Reshaping a nanobody against the ribonuclease VapC

The most distinctive residue of this site was an arginine, set among three glutamates on a helix of the target, the ribonuclease VapC from the TACK group. Beside it lay a hydrophobic patch, and beyond that a basic edge.

Here is the target: MSELYLFDASAIINLLKRGSVRTLARGATINLVVYEALNAVWKEHALLGNIDGETARRLVEVLAEVFEAMDVRSIHGLEEKVFENAVKLRLTVYDSSYVTYAAENGLTLVSDDEKLLERVRDVVNVKRSVEVLRETVAR

And here is the starting nanobody: QVQLQESGGGLVQPGGSLRLSCAASGTDERPVFMGWYRQAPGKERELVASISIRGRTYYAESVEGRFTISRDNVKNTLYLQMNSLKPEDTAMYYCRDIIRGSWGQGTQVTVSS

Predicted structure:
């Protein structure tokens, strides 16, 4: 079956919190998500002290496993479009990377960032993570 | 949202065994990454064992070969089988949903002659 969804970090995190690894498997994302995830774990450990170092290391291993099961793509070749959409839609280049990749490849952007979704629904098909989860469970 | 409840702690002699359970409720969705932690008096809480939804396990060096973590994804229950218990294993044991950050209230394990 062809992949239909591009997940951003917010959607991936929320799906993991719901135990929905299957929904993410063979889904697409862009490589930026790896840095966002690693930075989040680093902040929880090094900055906030909410998790100890061993827990953080194990969490990174789990995240790496999740990303290995996903189709992790690059915005290489899309740099100008990413910049133009960021300016046009008043997005960070980070948000624009997800939006532009999804739009250019005919994918539905899955995000739980409501402000982002409101800005981009006229440019790309959008869903929240729970909508995708419901489709998977409802078979 | 997710609520965790530990059970199975108690007093046991050195060399004995205990099996801890952690029941997860409040959602039908299975936690992706669960762990057992312990905290001895005057010490920091430490990760003892963890298991992902796909079954990848980790054990602290001090318990490897003696403890076995497992999960029942149908019952949403996490287990810790503790064999060959030592006085050094005496601690309050907590389960945790590591992704969600949720903790149980803990169950006491005391290993004493």
């Amino acid at each position: 079956m062809s992949e239909l969804y591009l997940f951003d970090a917010s959607a991936i995190i929320n799906l993991l919190k719901r135990g929905s690894v299957r929904t993410l498997a063979r889904g697409a994302t862009i490589n930026l998500v790896v840095y966002e995830a690693l930075n989040a774990v680093w902040k929880e450990h090094a900055l906030l002290g909410n998790i100890d170092g061993e827990t953080a290391r194990r969490l990174v291993e789990v995240l790496a496993e999740v990303f290995e099961a996903m189709d992790v793509r690059s915005i290489h070749g899309l740099e100008e479009k990413v910049f133009e959409n960021a300016v046009k839609l008043r997005l960070t280049v980070y948000d624009s990377s997800y939006v532009t990749y999804a739009a250019e490849n005919g994918l539905t952007l899955v995000s739980d960032d409501e402000k982002l979704l409101e800005r981009v629904r006229d440019v790309v098909n959008v869903k929240r993570s729970v909508e995708v989860l419901r489709e998977t469970v409802a078979r | 949202q997710v609520q965790l409840q530990e059970s199975g702690g108690g007093l046991v002699q050195p060399g004995g065994s205990l099996r801890l359970s952690c029941a997860a409720s409040g959602t039908d969705e299975r936690p992706v990454f669960m762990g057992w932690y312990r905290q001895a008096p005057g010490k920091e809480r430490e990760l003892v064992a963890s298991i992902s939804i796909r079954g990848r396990t980790y054990y602290a060096e001090s318990v490897e070969g003696r403890f076995t973590i497992s999960r029942d994804n149908v019952k949403n229950t996490l287990y810790l089988q503790m064999n060959s218990l030592k006085p050094e294993d005496t601690a309050m044991y907590y389960c945790r949903d590591i992704i969600r950050g949720s903790w149980g209230q803990g169950t006491q394990v005391t290993v004493s002659s």

Numbering runs sequentially along each chain, with no antibody scheme. Every structure was computed, and every verdict on binding came from a prediction, not a measurement.

That arginine was the target's Arg58, and the glutamates were Glu54, Glu61 and Glu65. Its Leu16, Val21, Leu59 and Val62 formed the patch, and Lys17 and Arg18 the edge. Each design added mutations to the best binder so far, the incumbent.

1. We began with R54K in CDR2, where the binder's arginine only grazed the target's Val21 and Ala69. Incorporating it was predicted to leave affinity about the same. The lysine just brushed target Glu65, apparently exchanging one marginal contact for another. The starting design remained the incumbent.

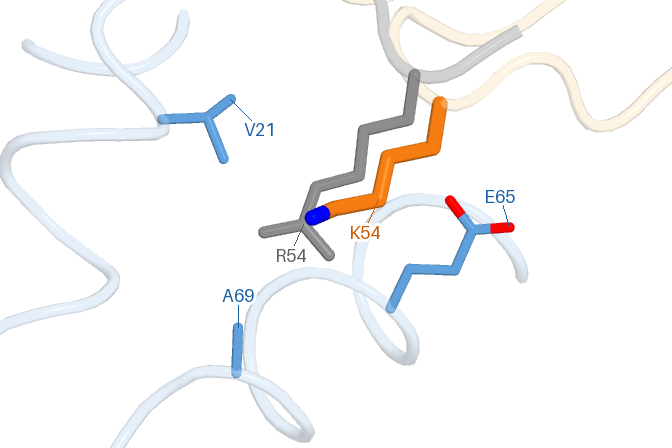
R54K beside target Val21, Glu65 and Ala69, with the old side chain gray, the new one orange and target residues blue. Dashes in these pictures mark polar contacts in a single prediction; the description keeps to bonds found in a majority of the models.

2. R54K+R56Y also replaced CDR2's Arg56, which formed salt bridges with the target's Glu61 and Glu65. The prediction was a less potent binder. Tyr56 barely reached Glu65, Lys54 had no steady contact, and the binder's Glu29 lost its bridge to target Arg18. Since R54K alone was neutral, removing the charge at 56 probably did the damage.

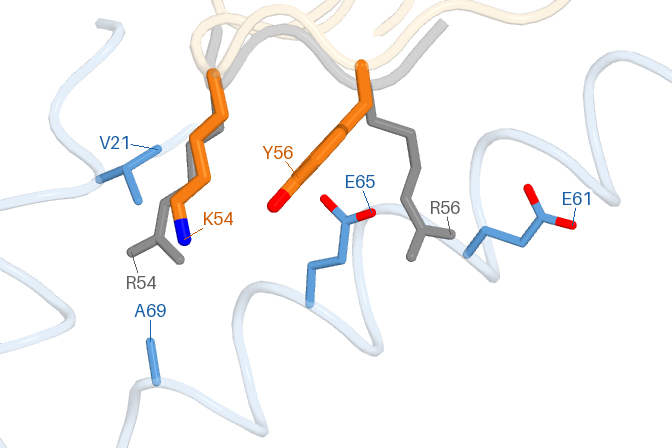
R54K+R56Y with target Val21, Glu61, Glu65 and Ala69.

3. R96Q changed a CDR3 arginine that lightly touched the target's Asn50, Ile51 and Thr55. It was flagged as a possible loss of predicted affinity. The glutamine held no steady contact. Such faint contacts hardly explain the loss, though the arginine may have supported the loop or complemented nearby target acids.

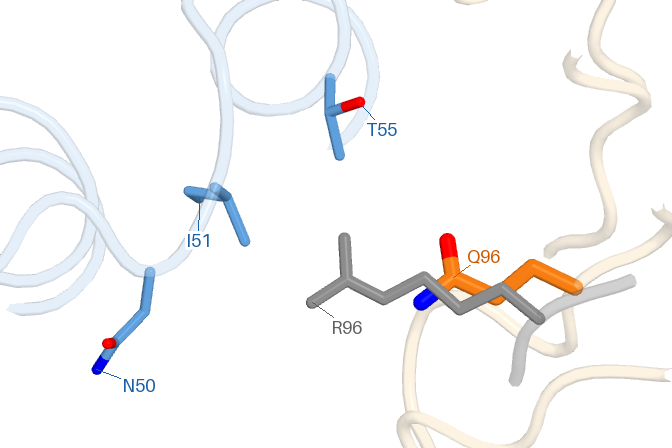
R96Q with target Asn50, Ile51 and Thr55.

4. R54G+Y58W altered the marginal Arg54 and CDR2's Tyr58, which packed against the target's Glu54 and Arg58 and hydrogen-bonded to that glutamate. Incorporating both left modelled affinity essentially unchanged, and neither was kept. Gly54 made no steady contact, while Trp58 retained the packing without the hydrogen bond. An aromatic face seemed to matter more than the hydroxyl.

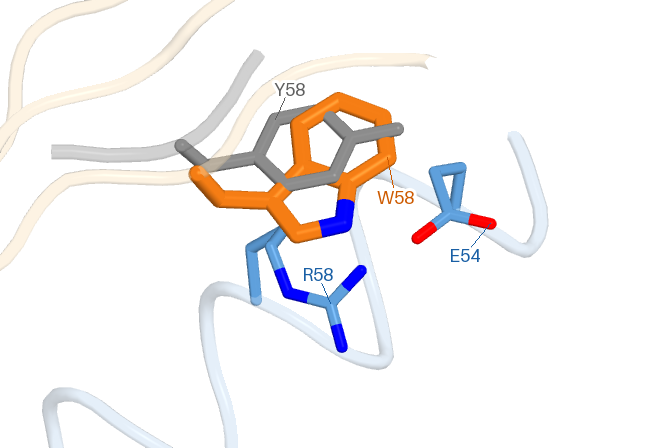
Y58W with target Glu54 and Arg58.

5. I53V+I99E changed two binder isoleucines: Ile53 in CDR2 rested on target Val21, and Ile99 in CDR3 on target Leu16 and Lys17. The binder was predicted to be far less potent. No reliable pose emerged. Putting a carboxylate against a leucine was a plausible cause, but the shorter valine could have contributed.

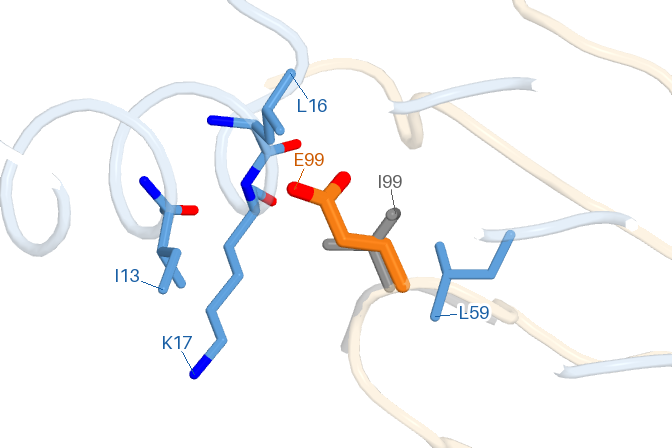
I99E, laid onto the earlier design's pose, with target Ile13, Leu16, Lys17 and Leu59.

6. S52D replaced a CDR2 serine that just touched the target's Val62 and Glu65. The flag here was for a large loss of predicted affinity. The complex could not be modelled with confidence. An aspartate between a hydrophobic side chain and another acid would probably pay for both desolvation and repulsion.

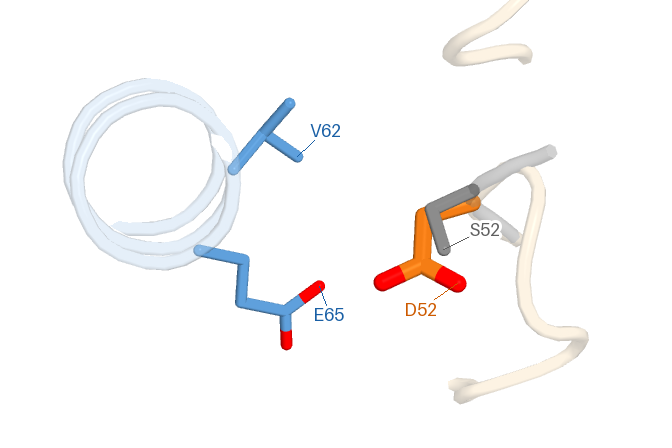
S52D with target Val62 and Glu65.

7. E29G+R30D took us to CDR1, where Glu29 packed and formed a salt bridge with target Arg18, and Arg30 grazed target Arg18 and Gly19. Incorporating the pair was predicted to boost affinity, and it became the incumbent. Both new residues made only light contact, but the binder's Asp28 took over the bridge. Removing a positive charge near the basic edge may have helped, as may glycine's flexibility; the two were never separated.

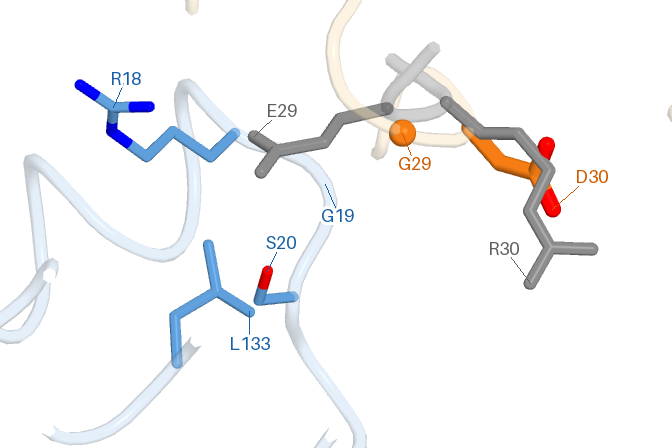
E29G+R30D with target Arg18, Gly19, Ser20 and Leu133.

8. D28W+F33Y replaced that bridging aspartate and CDR1's Phe33, which packed against the target's Arg58, Leu59 and Val62. The pair rendered the binder far less potent in the prediction. There was no trustworthy pose to inspect. Losing the bridge or pushing a hydroxyl into the hydrophobic patch could each have been responsible.

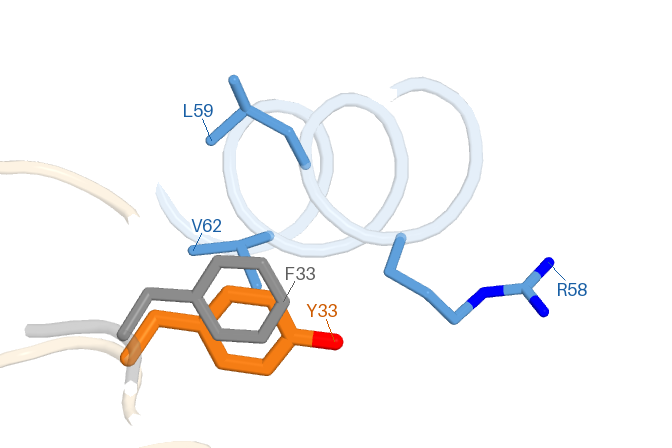
F33Y with target Arg58, Leu59 and Val62.

9. I99L+R100L changed CDR3, where Ile99 lay on target Leu16 and Lys17, and Arg100 packed on Lys17 and hydrogen-bonded to its backbone. This was flagged for a large drop in computed affinity. Leu99 now met Leu16 and Leu59, and Leu100 kept only the packing. The binder's Arg56 lost its bridge to target Glu65, and new hydrogen bonds, from Asp30 to target Gly19 and Ser52 to Glu65, apparently did not compensate.

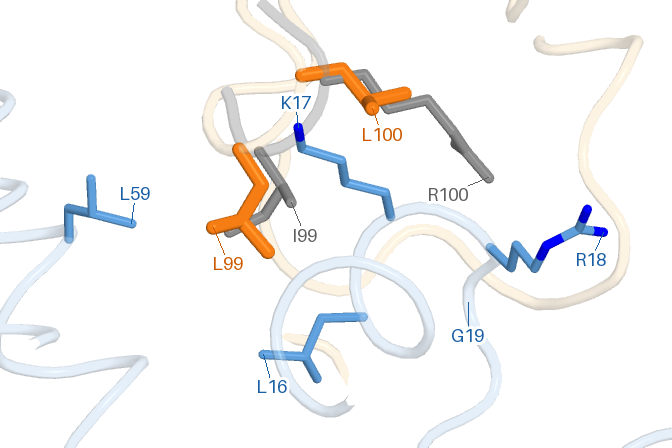
I99L+R100L with target Leu16, Lys17, Arg18, Gly19 and Leu59.

10. F33L changed only the binder's phenylalanine on target Arg58, Leu59 and Val62. Incorporating it raised predicted affinity, giving a new incumbent. Leucine kept all three partners. The binder's Leu47, Ile53 and Arg56 gained packing on target Arg58, Val21 and Glu61 respectively, while Val32 and Arg56 gave up packing on target Gly19 and Glu65. The smaller side chain perhaps let the surfaces settle together.

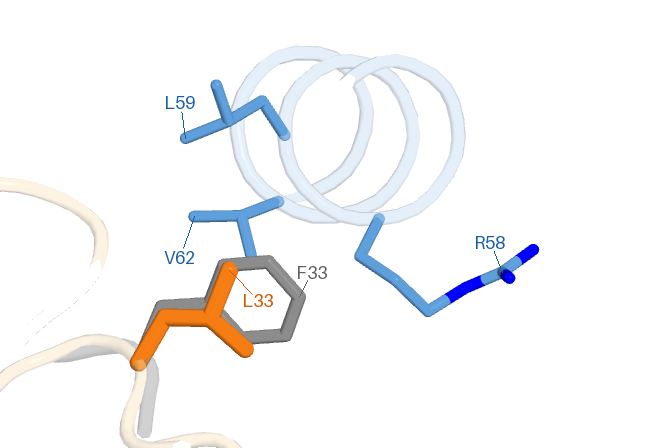
F33L with target Arg58, Leu59 and Val62.

11. R56A+Y58K removed the binder's arginine bridging target Glu61 and Glu65, and its tyrosine on target Glu54 and Arg58. The modelled binder was far less potent. Ala56, through its backbone, and Ser50 hydrogen-bonded to target Arg58, and Lys58 packed against it, but Leu47 lost hold of it. The missing bridges and ring, with a positive charge now beside an arginine, probably outweighed the new contacts.

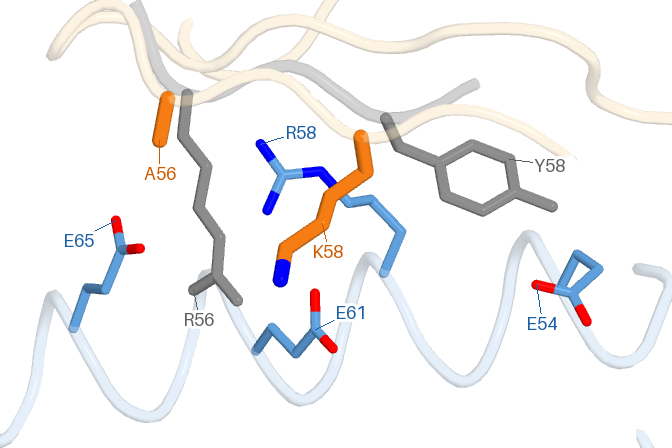
R56A+Y58K with target Glu54, Arg58, Glu61 and Glu65.

12. Y58Q+R96H changed the same tyrosine, along with Arg96, which brushed target Ile51 and Thr55. The flag was for a steep fall in predicted affinity. Gln58 packed on target Arg58 and hydrogen-bonded to Glu61, but left Glu54. The binder's Arg56 lost Glu61, and His96 had no steady partner. Either mutation might have hurt, since one removed the ring and the other an arginine that had already resisted replacement.

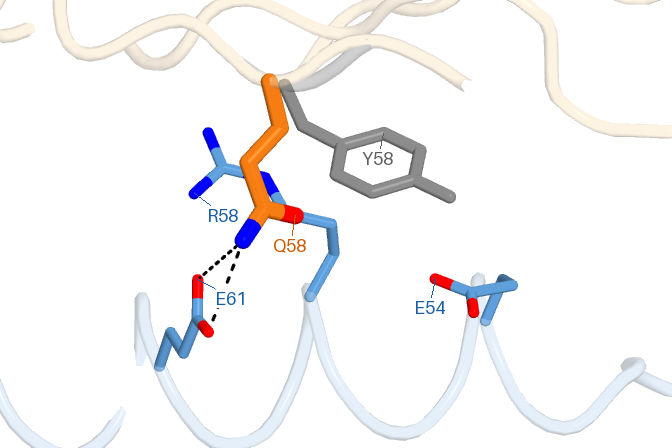
Y58Q with target Glu54, Arg58 and Glu61.

13. S52A+R54S replaced two CDR2 residues that barely reached the target, Ser52 at Val62 and Arg54 at Glu65. Incorporating them was predicted to improve affinity, and this became the incumbent. Ser54 hydrogen-bonded to Glu65, while Ala52 lightly touched Val62 and Glu65. A short donor may have fitted better than a long, mobile chain, though the alanine could share the credit.

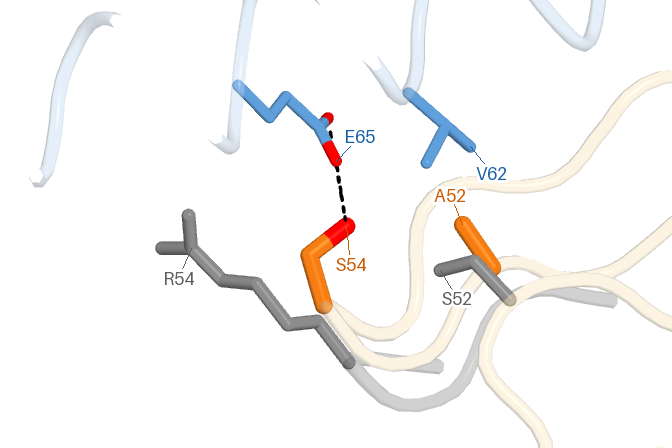
S52A+R54S with target Val62 and Glu65.

14. G29D+D30Y revisited CDR1, where Gly29 grazed target Arg18 and Gly19, and Asp30 only Gly19. The binder was expected to be about equally potent, so the incumbent stood. Asp29 packed on Arg18, Tyr30 made glancing contacts, and the binder's Val32 regained Gly19. This stretch seemed permissive, with no strict need for glycine at 29 or an acid at 30.

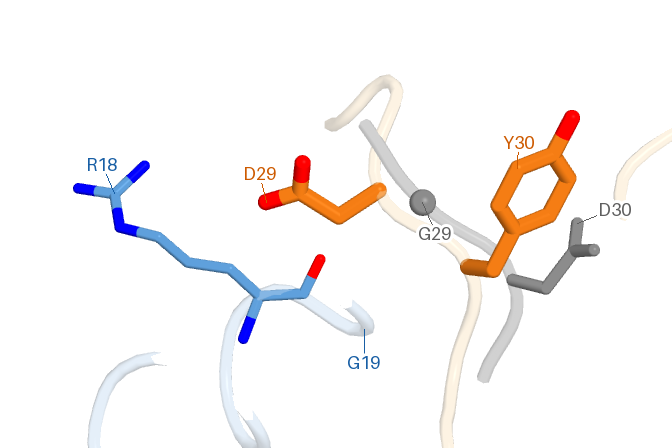
G29D+D30Y with target Arg18 and Gly19.

15. T57I changed a CDR2 threonine with no steady target contact. It was flagged as probably making no difference to predicted affinity, and was not kept. The isoleucine found no partner either, presumably because this position lay outside the interface.

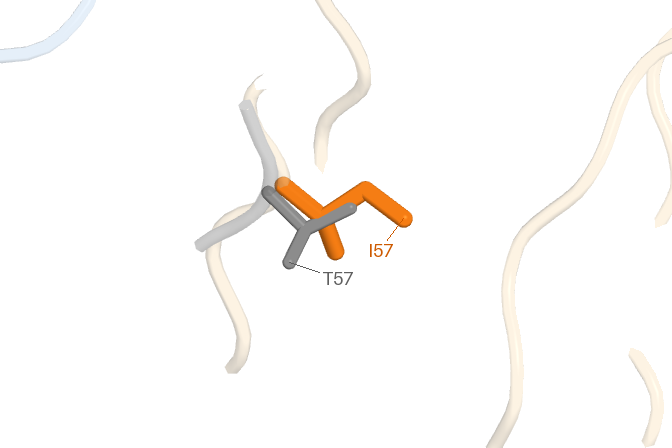
T57I, with no target residue close enough to be drawn.

16. V32I enlarged the CDR1 valine resting on target Leu16 and Val21. Incorporating it did not appreciably alter computed affinity, and the valine stayed. Isoleucine kept both contacts and added target Gly19, suggesting room for a methyl group but little reward for it.

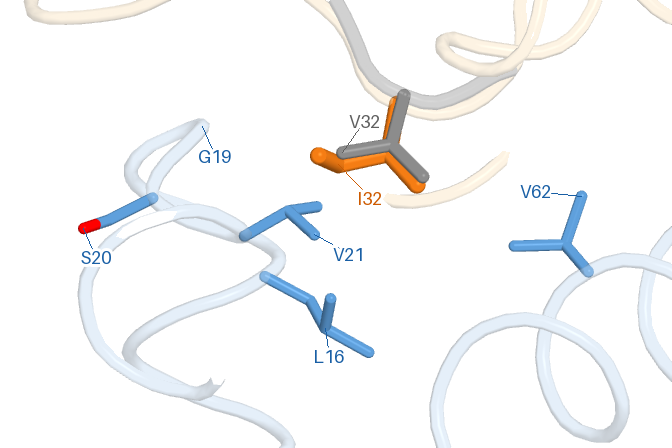
V32I with target Leu16, Gly19, Ser20, Val21 and Val62.

17. I99L+R100K returned to the CDR3 pair on target Leu16 and Lys17. Predicted potency was about equal, and the incumbent held. Leu99 kept both partners and added target Leu59, Lys100 packed on Lys17 without the backbone hydrogen bond, and the binder's Ile53 lost target Val21. This pointed to Leu100 as the trouble in design 9, and to charge or polarity mattering more than that bond, although the incumbent had changed in between.

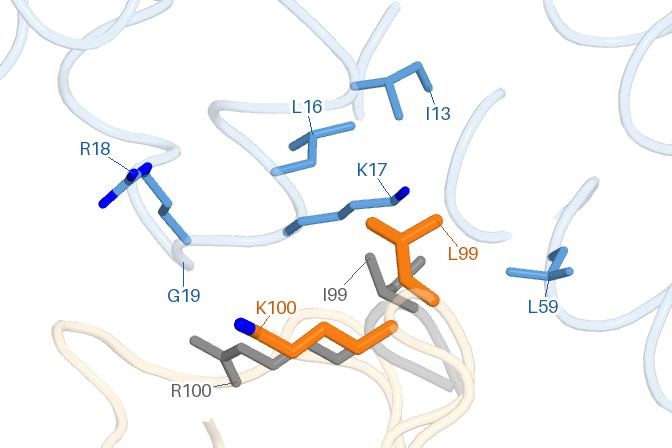
I99L+R100K with target Ile13, Leu16, Lys17, Arg18, Gly19 and Leu59.

The best overall was design 13, carrying E29G+R30D+F33L+S52A+R54S. Its interface was modelled with confidence, and it was predicted to bind far better than the start.

Here is its sequence: QVQLQESGGGLVQPGGSLRLSCAASGTDGDPVLMGWYRQAPGKERELVASIAISGRTYYAESVEGRFTISRDNVKNTLYLQMNSLKPEDTAMYYCRDIIRGSWGQGTQVTVSS

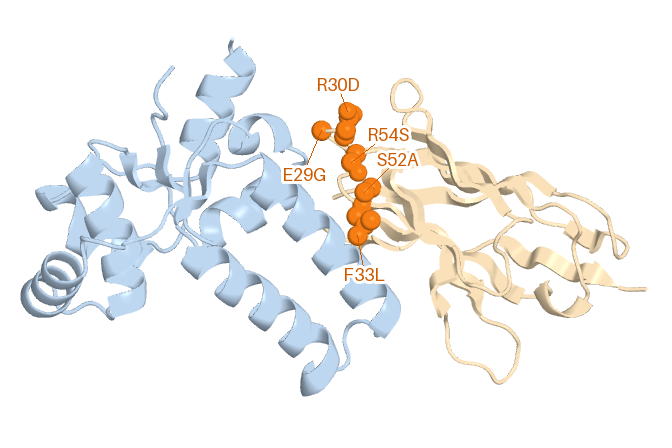
The final complex, with the target pale blue, the binder pale orange and side chains that differ from the start as orange spheres.

So what did this target want? The predictions favored aliphatic side chains on its hydrophobic patch, from binder positions 32, 33, 53, 98 and 99, with leucine preferred to phenylalanine at 33. Along the charged helix they favored arginine at binder position 56 for Glu61 and Glu65, an aromatic ring at 58 against Glu54 and Arg58, and small residues at 52 and 54, the latter donating a hydrogen bond to Glu65. The framework's Tyr37 and Leu47, never varied, completed that face, bonding to target Thr55 and packing on Glu54 and Arg58 respectively.

In CDR3, the predictions favored keeping Arg96 and a long basic residue at 100, while CDR1 did better in the designs that had shed Arg30. They argued against an acid at binder position 52 and against stripping the charge from 56. Less certainly, because those mutations came in pairs, they also argued against polar groups on the hydrophobic patch, leucine at 100 and losing the ring at 58.